# Designing a minibinder against a Sel1 repeat protein

The target is a Sel1 repeat family protein from Alphaproteobacteria.

Target sequence: MIDSSAYIDALAEAQSTTREDARVISLLEQACEEGDDRATYALAQCSRYGSFGYPLDTQKAHNLTKTLENSNIAEAIFNLARDYDIGHCVRADPKKAFALYMSAALLGDAESCAQVAQYFNRGEIVPLNRKIAKAWKARSKCDEKLIAPPYRRWLS

Starting binder sequence: MEITIKKLLKDKELDVLVITLEVDGHIFVRIFIQGNVIFINVDDDSYVFEVPNPSDITDDDFDVTIEKIDDKLIVKVNDDTFTINLSDEE

Predicted starting complex, target first:
């Protein structure tokens, strides 16, 4: 896992009472170029919401998030799963969405655990299994701090 | 090298086994085994198989083997075999 100091500086700037939006973005871009997945996710979220003056561009947010498919950034994988689940920026693909929800859930993303449970309750993409669904639902209510890595979110 | 295991994860509470592997240095495969379901993701393609007689991943005789033969990925879970065509573009 690449751990860019520019990402840490971006975090500090973003939380400063004297923050400069352009500096936040510049530091995130530098960290992203250095290969820090946390920065790539932060830029995806900035694109998604237009944060820190970054241009709002949901397609770019999706594209950046897609590069994190095999990362440890659980929330990014959840967001990508949802894009495939509902067909946002990509043709809907519930089988792909299930794979991504499962991946995020195993990294401790509670919303993904709830989604996996629903797939097993519906029985459309995977065979119906209410025992498995119940287990995933219980996991979705666990404290994320016990099972998720600390860097799963941009500003949390 | 045809198959490289990148990650193996067991979650005993959920009875889930996940195997992440790479085929021929460029094909990313993720295999999820839980209860009566085997789910195999190969890059952007996904395959779902129902296991007729599921067993717990913690059973002493629970066994998973993965082989590549020609352009096929062969996944054996206990006595059940599941085959994925890696190069079938039809």
């Amino acid at each position: 896992m690449i751990d860019s100091s520019a990402y840490i500086d971006a975090l500090a700037e973003a939380q400063s009472t004297t923050r400069e939006d352009a500096r936040v973005i510049s530091l995130l871009e530098q960290a992203c170029e250095e290969g820090d997945d946390r920065a790539t996710y932060a830029l995806a979220q900035c694109s998604r919401y237009g944060s820190f003056g970054y241009p709002l561009d949901t397609q770019k947010a999706h594209n950046l998030t897609k590069t994190l498919e095999n990362s440890n950034i659980a929330e990014a994988i959840f967001n990508l799963a949802r894009d495939y689940d509902i067909g946002h920026c990509v043709r809907a693909d519930p089988k792909k969405a299930f794979a991504l929800y499962m991946s995020a859930a195993l990294l401790g993303d509670a919303e993904s655990c709830a989604q996996v449970a629903q797939y097993f309750n519906r029985g459309e993409i995977v065979p119906l299994n209410r025992k498995i669904a119940k287990a995933w639902k219980a996991r979705s209510k666990c404290d994320e701090k016990l099972i998720a890595p600390p860097y799963r979110r941009w500003l949390s | 090298m045809e198959i490289t295991i990148k990650k193996l994860l067991k979650d005993k509470e959920l009875d889930v086994l996940v195997i992440t592997l790479e085929v021929d240095g460029h094909i990313f495969v993720r295999i999820f085994i839980q209860g009566n379901v085997i789910f195999i993701n190969v890059d952007d393609d996904s395959y779902v198989f129902e296991v007729p007689n599921p067993s717990d991943i913690t059973d002493d005789d629970f066994d998973v083997t993965i082989e590549k033969i020609d352009d096929k990925l062969i996944v054996k879970v206990n006595d059940d075999t599941f085959t994925i065509n890696l190069s079938d573009e039809e």

All structures and binding effects here are a model's predictions, presumably reasonable but never measured.

## The loops and central strands

The first design made three swaps in the starting binder: L to W at position 9, F to T at position 28 and D to I at position 44. Together they were predicted to be deleterious. W9 leaned on target L106, which the leucine had only grazed, but T28 gave up the phenylalanine's contact with target N70. Uncharged I44 could not keep the loop's salt bridges to target K66 and K96. No single swap could be blamed, and none was kept.

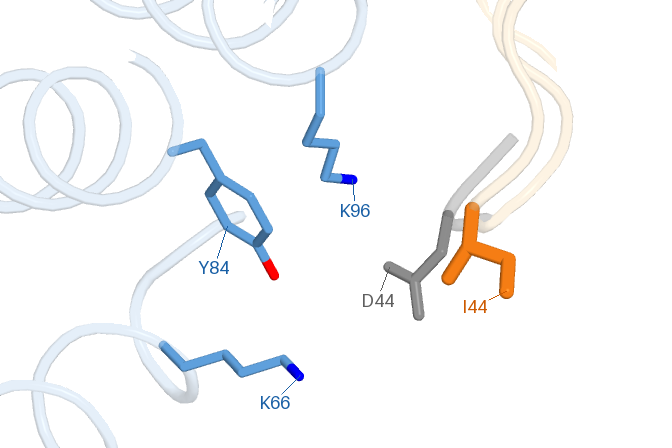
D to I at binder position 44 near target K66, Y84 and K96, with the old side chain gray, the new one orange and target residues blue. The close-ups each come from a single predicted structure, whose polar contacts are dashed; only those that persist from model to model count as bonds in the text.

The second design combined E to D at position 13, F to M at position 28 and F to Y at position 32. Predicted affinity decreased. The shorter D13 lost its loop's salt bridge to target R139 and rested against K131, while M28 left target N70. On strand 3, Y32 traded target A99 for L106 and hydrogen-bonded to S103. Binder L8 and L9 gained packing, but R30, N41 and D43 lost their partners. The starting binder remained the best design so far.

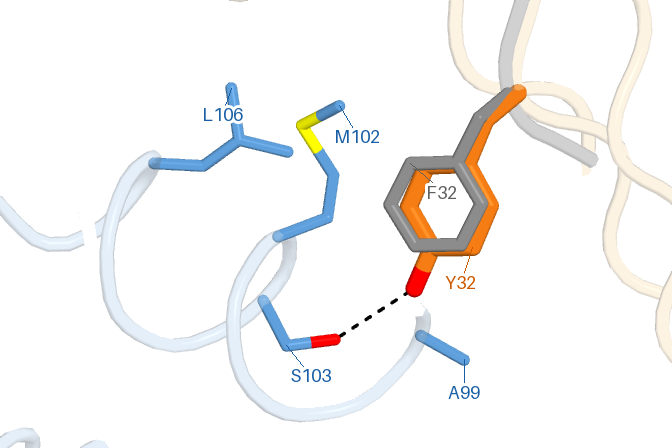
F to Y at binder position 32, with target A99, M102, S103 and L106.

Swapping F to V at position 39, on strand 4, was predicted to be beneficial. The phenylalanine had touched target K95, F98 and A99, whereas valine touched only F98, and binder N41 also left A99. Lost contacts do not explain a gain, though a small, β-branched residue may have suited the strand and let it sit more comfortably against the target helix. This became the best design so far, and V39 was carried forward.

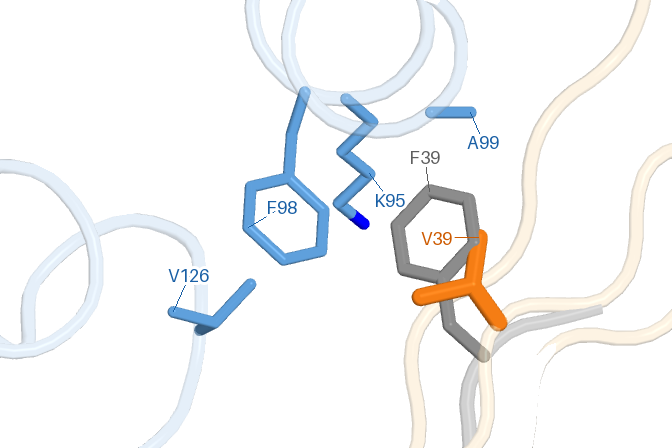
F to V at binder position 39, with target K95, F98, A99 and V126.

With V to L at position 37, also on strand 4, the binder was predicted to bind far worse. Leucine met the same hydrophobic patch as valine, target F120, V126 and P127. Binder V18 gained contact with target L106 as F32 lost it, and binder N36 lost its hydrogen bond to target N129. The longer side chain may have fitted the patch poorly and displaced the neighboring loop.

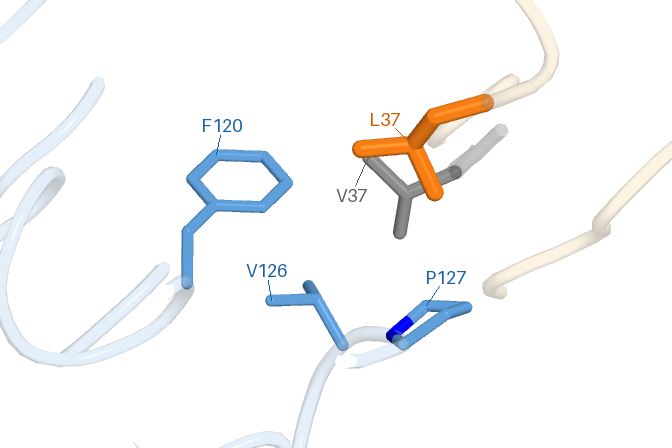
V to L at binder position 37, with target F120, V126 and P127.

## Strands 1 to 4

Changing K to F at position 7 was predicted to be damaging. Neither side chain made steady contact with the target from this spot on strand 1, so the contacts offered no explanation.

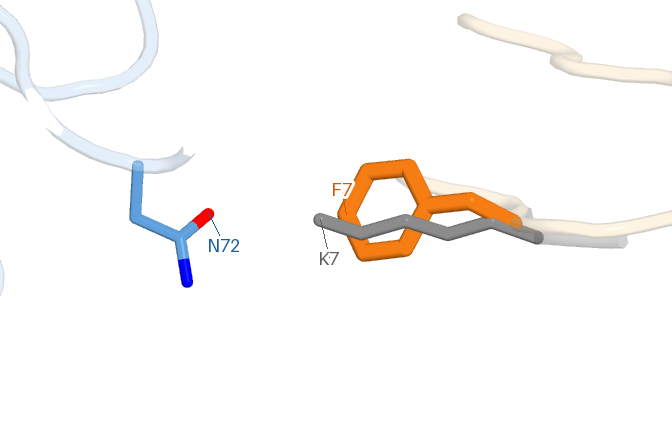
K to F at binder position 7, near target N72.

The next design swapped V to Y at position 39, and predicted affinity decreased sharply. Tyrosine kept target F98 and added A99, while binder D44 lost its salt bridge to target K66 and moved away from the like-charged E69. Both aromatic residues had now fared worse than valine, suggesting that a ring was too bulky here.

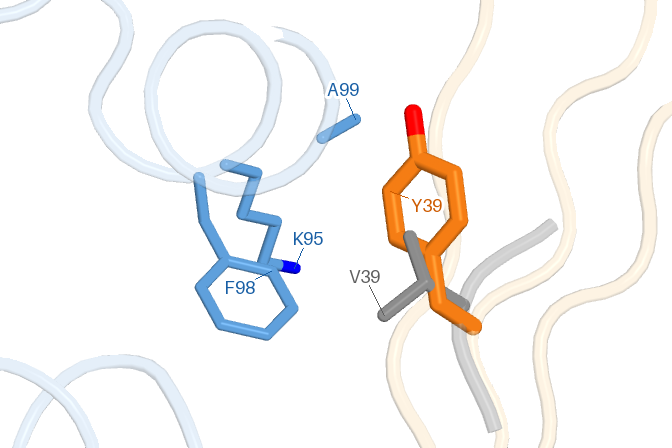
V to Y at binder position 39, with target K95, F98 and A99.

On strand 2, V to K at position 18 was predicted to be deleterious. Valine had scarcely reached target L106, whereas lysine lay against it and hydrogen-bonded to S103. Binder R30 lost its own bond to S103 and paired with target E69, close to the like-charged K96. Binder N36 and V37 also lost target N129 and F120, respectively. These wider losses may have outweighed the local gain.

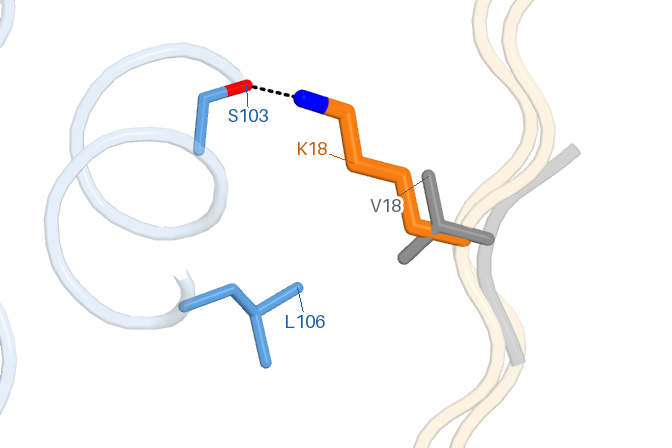
V to K at binder position 18, with target S103 and L106.

Another design joined L to M at position 14, V to A at position 16 and V to K at position 18. It was predicted to bind worse than the best design so far. M14 covered target A135, W136 and R139 from its loop, as leucine had, but the small A16 only brushed L106, where valine had packed. K18 again took over target S103 from binder R30. Binder K7 gained a hydrogen bond to target N72, and D44 lost its bridge to K66. Trimming position 16 plausibly hurt, but it was not tested alone.

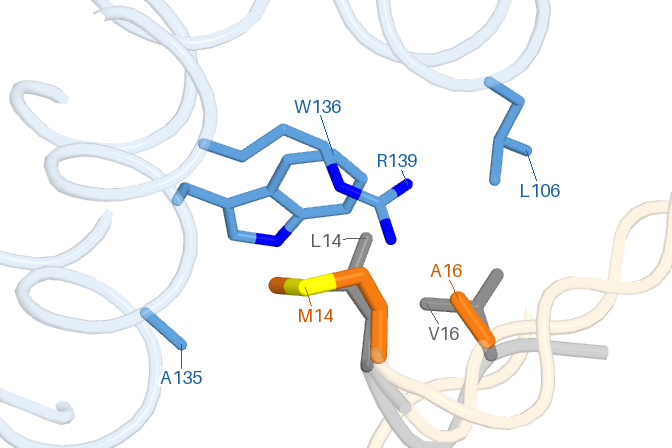
L to M at binder position 14 and V to A at position 16, with target L106, A135, W136 and R139.

Predicted affinity decreased with R to Q at position 30, on strand 3. Arginine had hydrogen-bonded to target N70 and S103, while glutamine made only a glancing contact with S103. Bridging those polar groups probably required arginine's length and broad hydrogen-bonding tip.

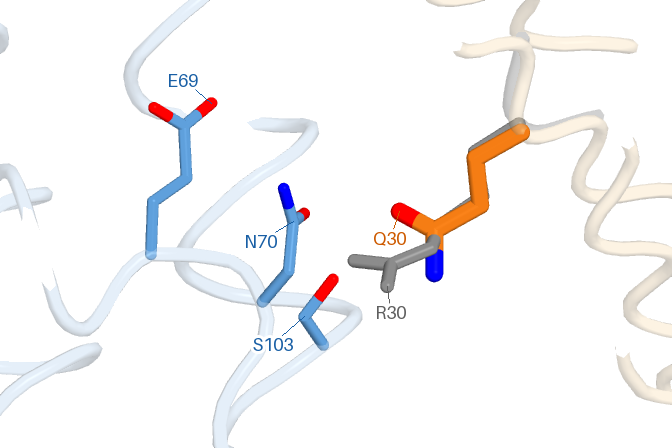
R to Q at binder position 30, with target E69, N70 and S103.

The swap of T to V at position 20, on strand 2, was predicted to be damaging. Neither residue held a steady target contact, yet binder F28 left target N70 and R30 lost its bond to S103. Replacing a hydroxyl with a methyl may have disturbed these residues on the next strand.

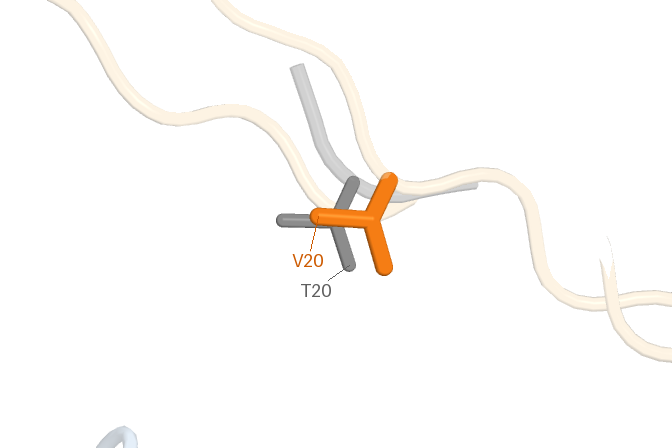
T to V at binder position 20, with no target residue close enough to draw.

## Strand 2 and its surroundings

A design with L to S at position 17, V to K at position 18 and S to K at position 87 was predicted to bind much worse. Position 17 on strand 2 and position 87 in a loop had no steady target contact before or after. K18 reached target L106, but the hydrogen bonds from binder R30 to S103 and from N36 to N129 disappeared. Neighboring side chains on a strand point opposite ways, so L17 may have supported the binder's core, a role serine would fill poorly. The combination left that unproven.

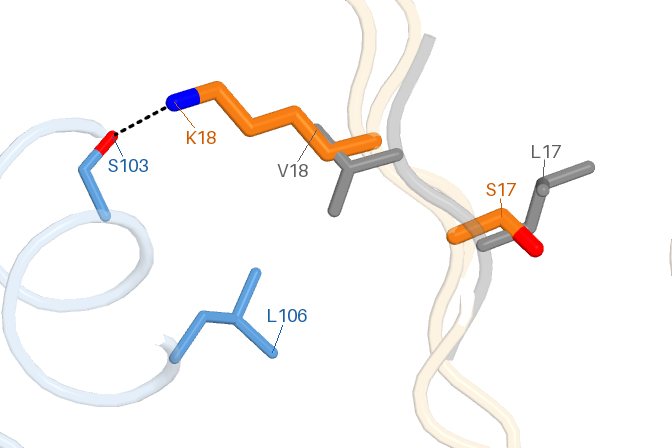
V to K at binder position 18 and L to S at position 17, with target S103 and L106.

The following design carried L to M at position 14, V to K at position 18 and F to M at position 32. This combination was predicted to be advantageous. M14 preserved leucine's contacts, K18 lay against target L106, and M32 sat on A99 and M102, where phenylalanine had sat on M102 and L106. Binder D11 gained target L106, V39 gained A99, and R30 exchanged its bond to S103 for a salt bridge with E69.

Since K18 had been unfavorable alone, context evidently mattered: flexible methionine at position 32 may have made room for lysine beside target L106. No design isolated that swap, however. All three were carried forward in the new best design so far.

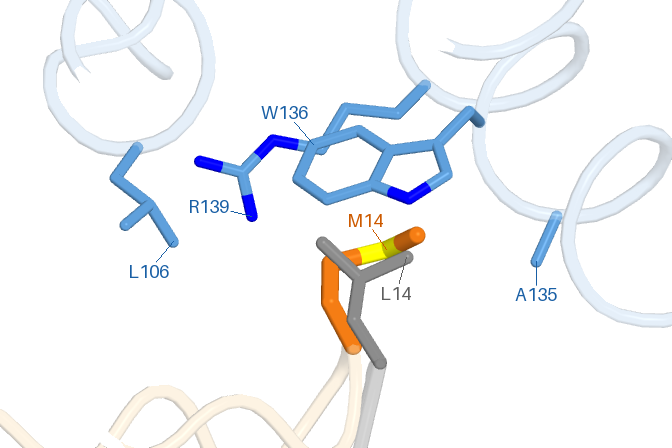
L to M at binder position 14, with target L106, A135, W136 and R139.

## Strands 3 and 4 and the loop at position 44

In this new setting, V to L at position 37 was again predicted to be strongly deleterious. Leucine kept target F120 and V126 but traded P127 for F98. Binder L9 and K18 gained contacts, while F28 left target N70, V39 left A99 and N36 once more lost N129. The repeated result suggested that shape mattered here as well as hydrophobicity.

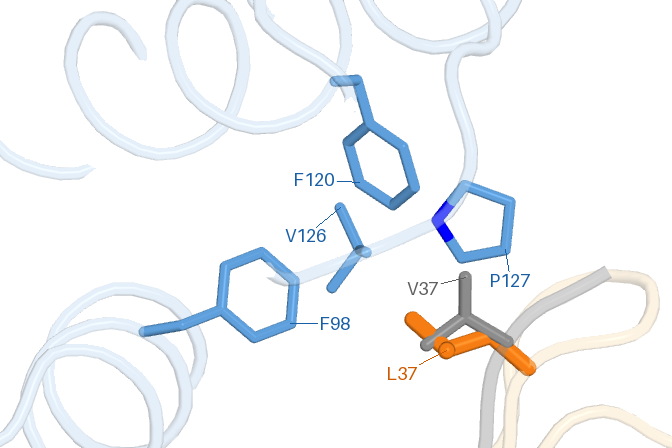
V to L at binder position 37, with target F98, F120, V126 and P127.

Swapping D to S at position 44 was predicted to be roughly neutral. Aspartate had paired with target K66 while sitting near the negative E69. Serine had neither interaction and formed a backbone hydrogen bond to target K96, so gains and losses may have canceled. D44 stayed.

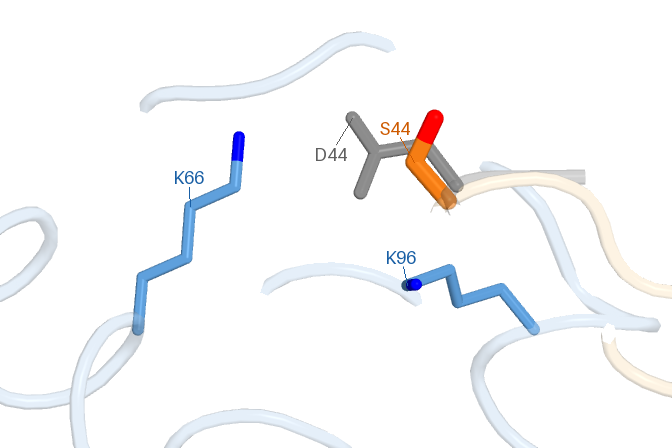
D to S at binder position 44, with target K66 and K96.

I to L at position 33, on strand 3, was predicted to be tolerated, with little change in binding. Neither residue steadily touched the target, although binder R30 lost its salt bridge to target E69. The swap was not kept.

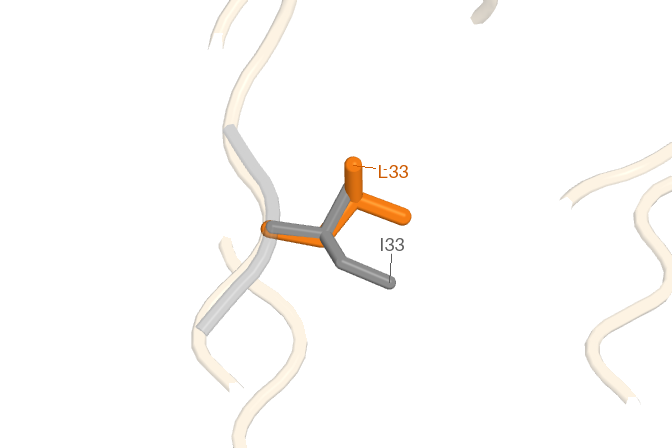
I to L at binder position 33, with no target residue close enough to draw.

## What the target wants from a binder

The best design overall carried M14, K18, M32 and V39. It was predicted to bind better than the start, with a confidently modelled interface.

Final binder sequence: MEITIKKLLKDKEMDVLKITLEVDGHIFVRIMIQGNVIVINVDDDSYVFEVPNPSDITDDDFDVTIEKIDDKLIVKVNDDTFTINLSDEE

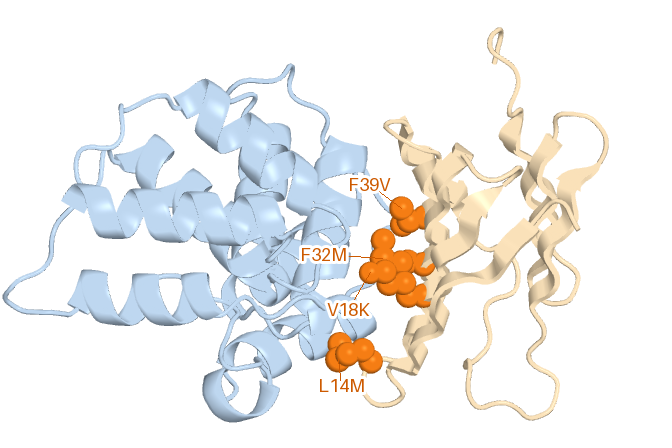
The final complex, with the target pale blue, the binder pale orange and side chains that differ from the start as orange spheres.

The predictions favored compact hydrophobic side chains on binder strand 4: V37 against target F120, V126 and P127, and V39 against F98 and A99. Binder M14 covered target A135, W136 and R139, V16 and K18 met L106, and M32 met A99 and M102. The long, flexible M14, K18 and M32 were favored only as a set.

Among polar contacts, the predictions favored a long arginine at binder position 30, reaching target N70, and accepted aspartate or serine at 44. The best design also kept acidic D11 and E13 paired with target R139, Q34 bonded to W136 and N36 bonded to N129, though none of these binder residues was varied alone.

The predictions argued most strongly against leucine at binder position 37 and tyrosine at 39, and also against phenylalanine at 7 or 39, valine at 20, glutamine at 30 and lysine at 18 on its own. They favored overall fit, since a swap that added contacts locally often cost others elsewhere.